User: The target is the bacterial toxin RelE: MRPYLVRPTAAVDIARAYAWYERQRDGLGEEFLVENRAAMQAVVEAPTAYAVLHRQTRRALVRRFPYGLFFRLMDDVVVFVACFHTRRRPESWKRRG
The starting nanobody is: QVQLVESGGGLVQAGGTLKLSCAASGSISSMDYLAWYRQAPGKQRELVASIIIADVTYYADSVKGRFTISKDNAENTLYLRMNSLKPEDTAVYYCKAFVLRGGRVYGYWGQGTQVTVSS
Where do they meet?

Model: Mainly on RelE's helices. Binder CDR2 lies by target Ala11, Ile14, Ala15 and the strand residue Val6, while CDR1 and CDR3 reach target Tyr18, Glu30, Leu33, Val34 and Arg37. Numbering is sequential along each chain, not an antibody scheme. All structures and binding effects here are predictions, not experimental findings. Each step is compared with the parent, the best design so far.

User: Rate Y33S for predicted binding: helps, hurts, or neutral?

Model: Hurts. Binder Tyr33, in CDR1, hydrogen-bonds to target Tyr18 and rests against it and Leu33. Serine yields no reliable pose, perhaps because this parent depends on the ring's packing.

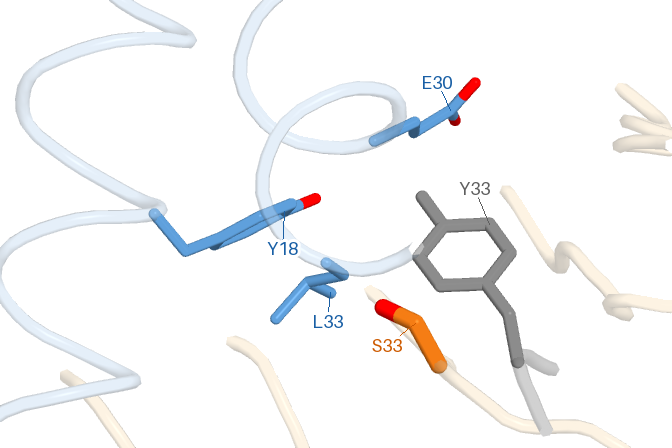
Y33S near target Tyr18, Glu30 and Leu33, with the old side chain gray, the new one orange and target residues blue. Dashes in these pictures mark polar contacts in a single prediction; some don't hold up in repeat predictions, and the text doesn't count them.

User: Does Y33A leave predicted binding intact?

Model: No, it impairs it. Alanine also removes the ring and its hydroxyl, and the pose is again uncertain, so serine's polarity is unlikely to be the whole problem.

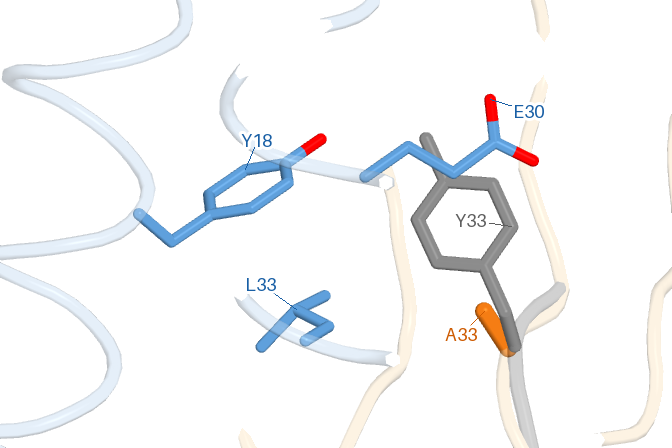
Y33A laid onto the parent's pose, near target Tyr18, Glu30 and Leu33.

User: Is the L100A/V105D variant expected to bind less or more avidly than the parent?

Model: Less avidly. In CDR3, binder Leu100 touches target Arg37 and Ala38, and binder Val105 touches Val34. The variant cannot be placed with confidence. Lost nonpolar surface or a new negative charge near target Glu30 could be responsible, but the two mutations are not separated.

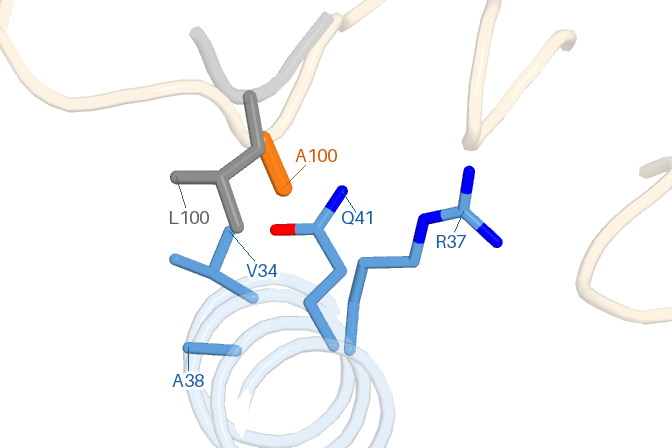
L100A laid onto the parent's pose, near target Val34, Arg37, Ala38 and Gln41.

User: Does F98Y give better predicted affinity than the parent has?

Model: No, poorer affinity. Binder Phe98, in CDR3, lies against target Glu30 and Val34. Tyrosine adds only a hydroxyl, yet no dependable pose emerges. The site may have little room for it.

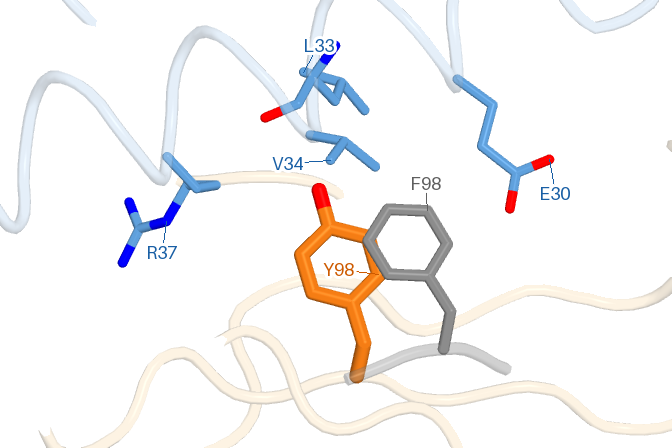
F98Y near target Glu30, Leu33, Val34 and Arg37.

User: Does Y58G reduce the computed affinity?

Model: Yes, it reduces it. Binder Tyr58, in CDR2, covers target Tyr18 and Ala19. Glycine leaves the pose unresolved, plausibly because it removes that cover and loosens the backbone.

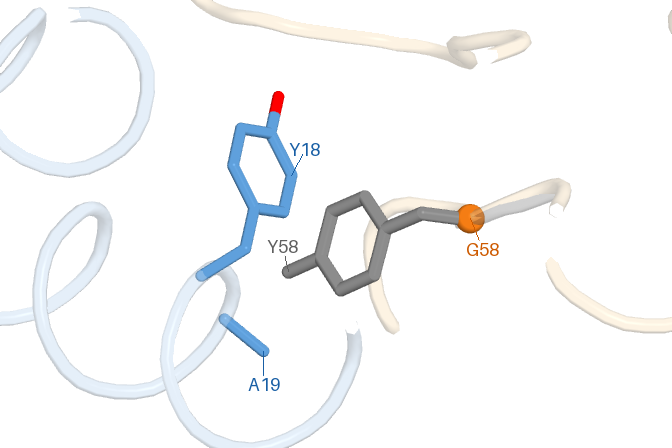
Y58G laid onto the parent's pose, near target Tyr18 and Ala19.

User: Tell me whether I52V leaves modelled binding better or worse.

Model: Worse. Binder Ile52, in CDR2, spans target Ala15 and Leu33. Valine is one carbon shorter and gives no trustworthy pose, so that reach may matter in this parent.

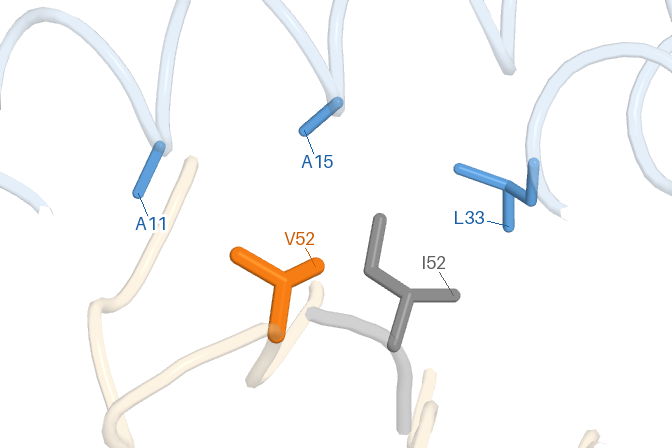
I52V near target Ala11, Ala15 and Leu33.

User: Rate I53M/L100I for predicted binding: helps, hurts, or neutral?

Model: Helps, and this becomes the parent. In CDR2, binder Met53 keeps isoleucine's contacts with target Val6, Ile14 and Met40. Binder Ile100 meets target Leu33, Val34 and Arg37, where leucine met Arg37 and Ala38. Binder Val105 moves from target Val34 to Glu30, and binder Asp32 stops packing against Arg37. Flexible methionine and branched isoleucine may fit these largely nonpolar patches better, though neither can take the credit alone.

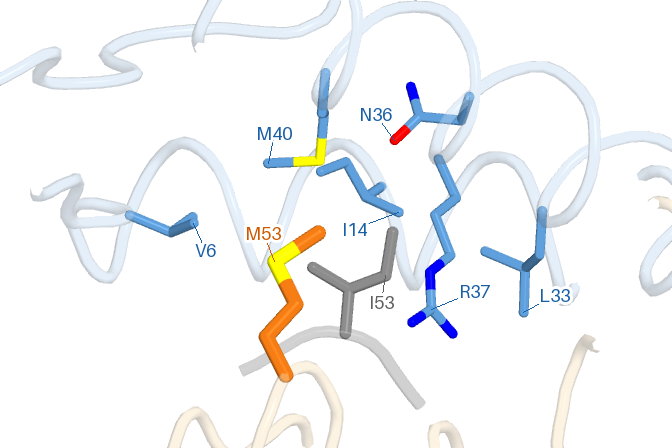
I53M near target Val6, Ile14, Leu33, Asn36, Arg37 and Met40.

User: On this parent, does Y33A leave predicted binding intact?

Model: Yes, and it improves it, so Ala33 is kept. Binder Tyr33 by now only leans on target Tyr18, and alanine makes no lasting contact. Elsewhere, the binder's framework Tyr37 switches its hydrogen bond from target Tyr18 to Glu22. Binder Ile52 gains Tyr18, binder Tyr58 trades Ala15 for a hydrogen bond to Arg23, and binder Met53 loses Met40. Removing the ring seems to let the interface resettle. The same mutation hurt earlier, so its effect depends on the rest of the binder.

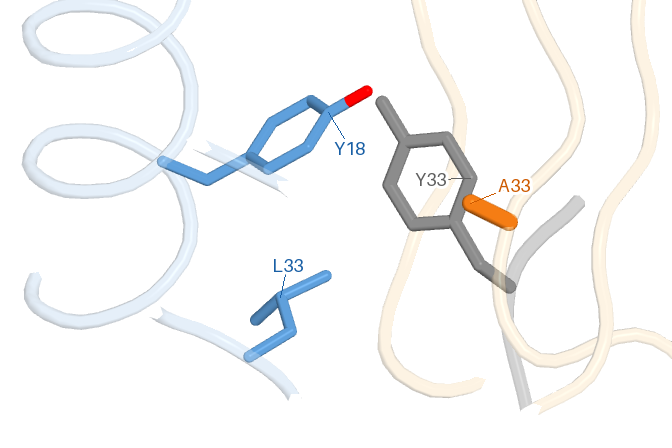
Y33A near target Tyr18 and Leu33.

User: Is the R101A variant expected to bind less or more avidly?

Model: About equally avidly, and the parent stays. Neither arginine nor alanine at this CDR3 position keeps a steady hold on RelE, which probably explains the tolerance.

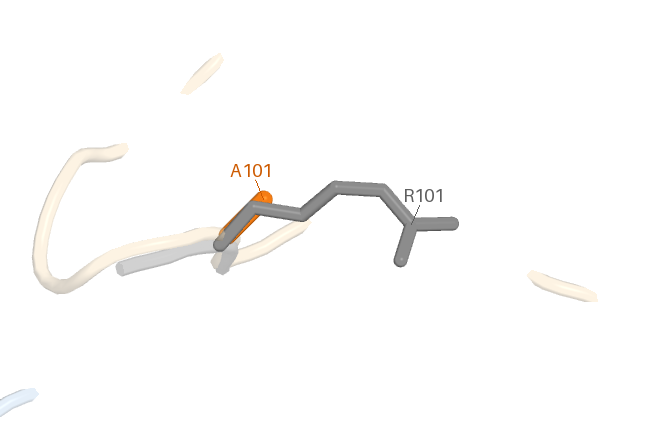
R101A, with no target residue close enough to be drawn.

User: Does V105S give better predicted affinity than the parent has?

Model: Yes, far better affinity, and it is carried forward. Binder Val105 sits against target Glu30, whereas serine only grazes Val34. Binder Tyr37 and framework Leu47 now pack against target Glu22, with Leu47 leaving Ala19. Binder Ile52 swaps target Ile14 for Leu33, and binder Phe98 leaves Tyr18. Taking a nonpolar group away from an acidic one may help, but the contacts do not readily explain so large a gain.

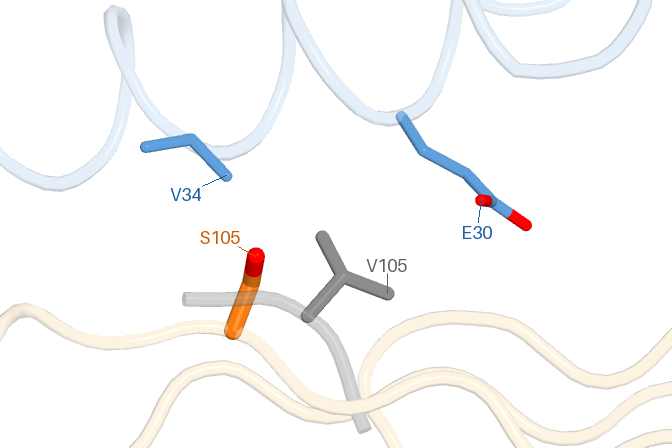
V105S near target Glu30 and Val34.

User: Does F98W reduce the computed affinity?

Model: Yes, greatly. Binder Phe98 nestles against target Glu30, Leu33 and Val34. Tryptophan keeps Glu30, hydrogen-bonds to it and reaches Tyr18, but gives up Leu33 and Val34. Binder Lys96 gains a salt bridge to target Asp26 while losing its packing on Glu30, and binder Leu47 slips from Glu22 back to Ala19. The new polar bonds apparently cannot repay the lost hydrophobic fit. As with tyrosine, a larger side chain fares worse.

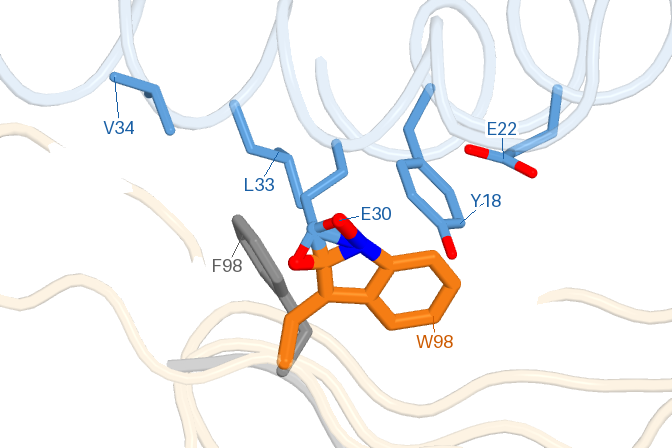
F98W near target Tyr18, Glu22, Glu30, Leu33 and Val34.

User: Tell me whether F98R/I100N leaves modelled binding better or worse.

Model: Much worse. Binder Phe98 and Ile100 together cover target Leu33 and Val34, and their replacements give no credible pose. Arginine could in principle pair with target Glu30, but charged and polar groups probably suit this greasy patch poorly. Each mutation's share is unknown.

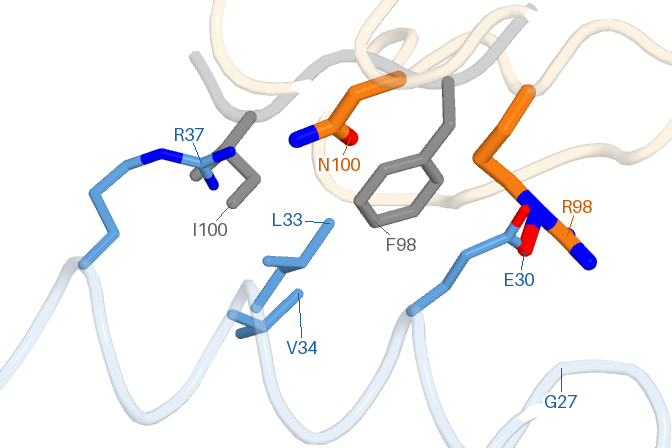
F98R/I100N near target Gly27, Glu30, Leu33, Val34 and Arg37.

User: Rate I52V on the current parent for predicted binding: helps, hurts, or neutral?

Model: Helps, so Val52 joins the parent. Binder Ile52 touches target Ala15, Tyr18 and Leu33. Valine retains Ala15 and Tyr18, and binder Ala33 now reaches Tyr18 too. This mutation hurt in the starting design. With the ring at binder position 33 gone, a shorter neighbor may allow a closer approach, although other positions have also changed since then.

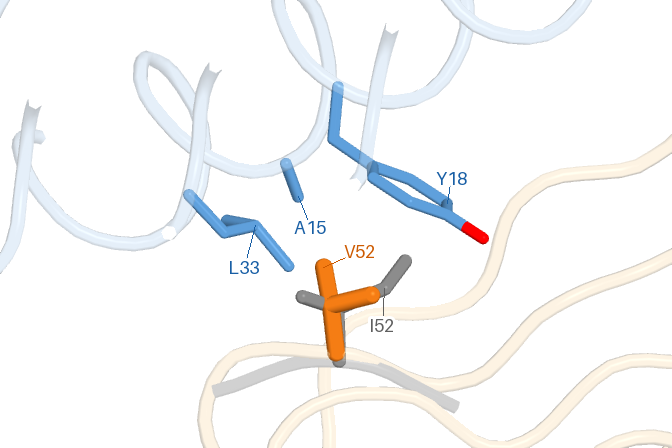
I52V near target Ala15, Tyr18 and Leu33.

User: Does A35F leave predicted binding intact?

Model: No, it impairs it severely. Binder Ala35, at the end of CDR1, just brushes target Tyr18. Phenylalanine gives no reliable pose, suggesting that its ring crowds the space Tyr18 occupies.

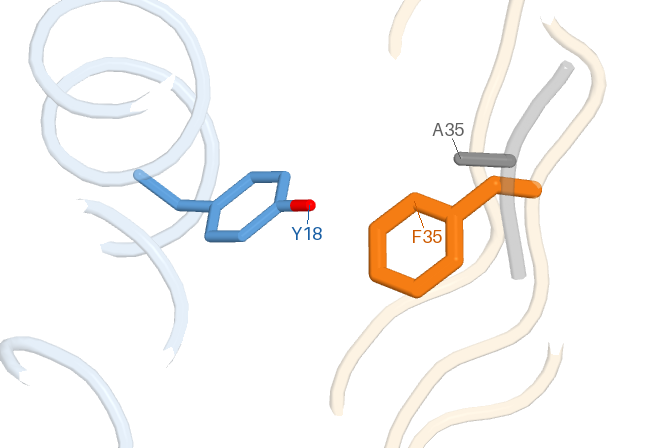
A35F near target Tyr18.

User: Is the A33W variant expected to bind less or more avidly?

Model: Far less avidly. Binder Ala33 touches target Tyr18, while tryptophan meets Leu33 instead and the pose shifts. Binder Tyr37 loses its packing with target Glu22 and Asp26 and hydrogen-bonds to Tyr18 again. Binder Leu47 leaves Glu22, and binder Tyr58 picks up Ala15 and Arg16. Bulk here seems to undo the arrangement that developed around alanine, even though the starting design preferred a ring.

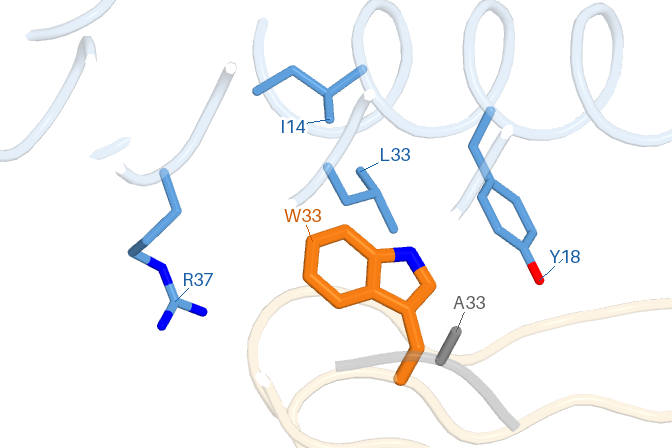
A33W near target Ile14, Tyr18, Leu33 and Arg37.

User: Does V56I give better predicted affinity than the parent has?

Model: No, about equal affinity, so valine stays. Either residue at this CDR2 position contacts target Ala11, Val12 and Ala15, and with isoleucine binder Met53 loses target Val6. The extra carbon appears to fit without adding anything useful.

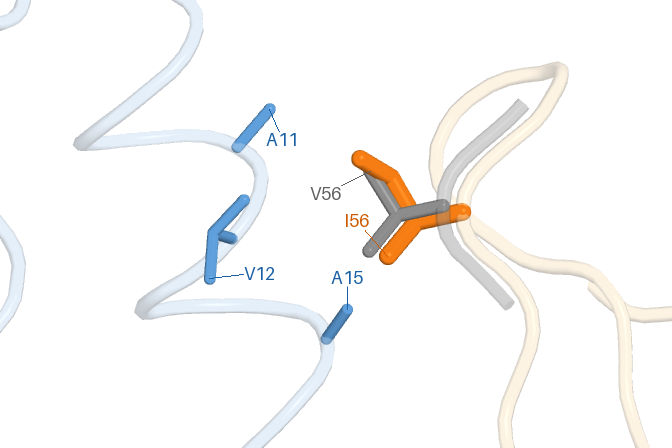
V56I near target Ala11, Val12 and Ala15.

User: Which design is best overall?

Model: The one carrying Y33A/I52V/I53M/L100I/V105S, which has a confident modelled interface and is predicted to bind far better than the start: QVQLVESGGGLVQAGGTLKLSCAASGSISSMDALAWYRQAPGKQRELVASIVMADVTYYADSVKGRFTISKDNAENTLYLRMNSLKPEDTAVYYCKAFVIRGGRSYGYWGQGTQVTVSS

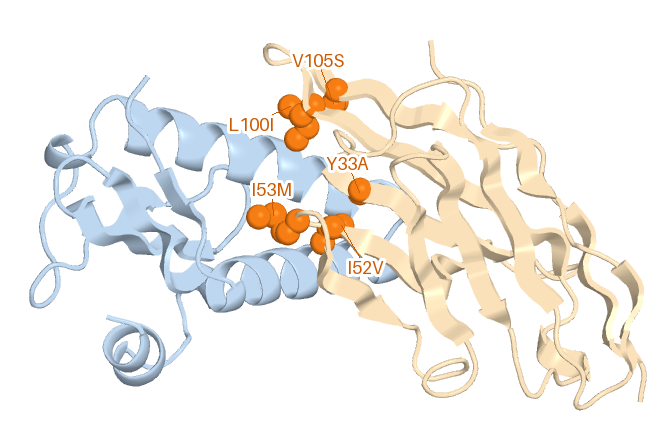
The whole final complex, with the target pale blue, the binder pale orange and side chains that differ from the start as orange spheres.

User: What does RelE want from a binder?

Model: The predictions favor closely fitted nonpolar side chains along its helices. Binder Phe98 and Ile100 cover target Leu33 and Val34. Binder Met53 meets Val6, Ala11 and Ile14, and valine or isoleucine at binder position 56 covers Ala11, Val12 and Ala15. Around target Tyr18, the final design does best with small residues: binder Ala33, Ala35 and Val52.

Polar contacts border this core. Binder Asp32, Arg45 and Lys96 form salt bridges with target Arg37, Asp26 and Glu30, respectively, while binder Tyr37 and Tyr58 hydrogen-bond to target Glu22 and Arg23. Of these, only Tyr58 is probed by mutation. Serine is favored over valine at binder position 105, and position 101 tolerates alanine.

The predictions argue against enlarging binder Phe98, making positions 98 and 100 polar together, stripping Tyr58, or putting bulky rings at 33 or 35 in the later designs. Shrinking positions 33 and 52 pays only after other changes, so a mutation that fails on one parent can be worth trying on another.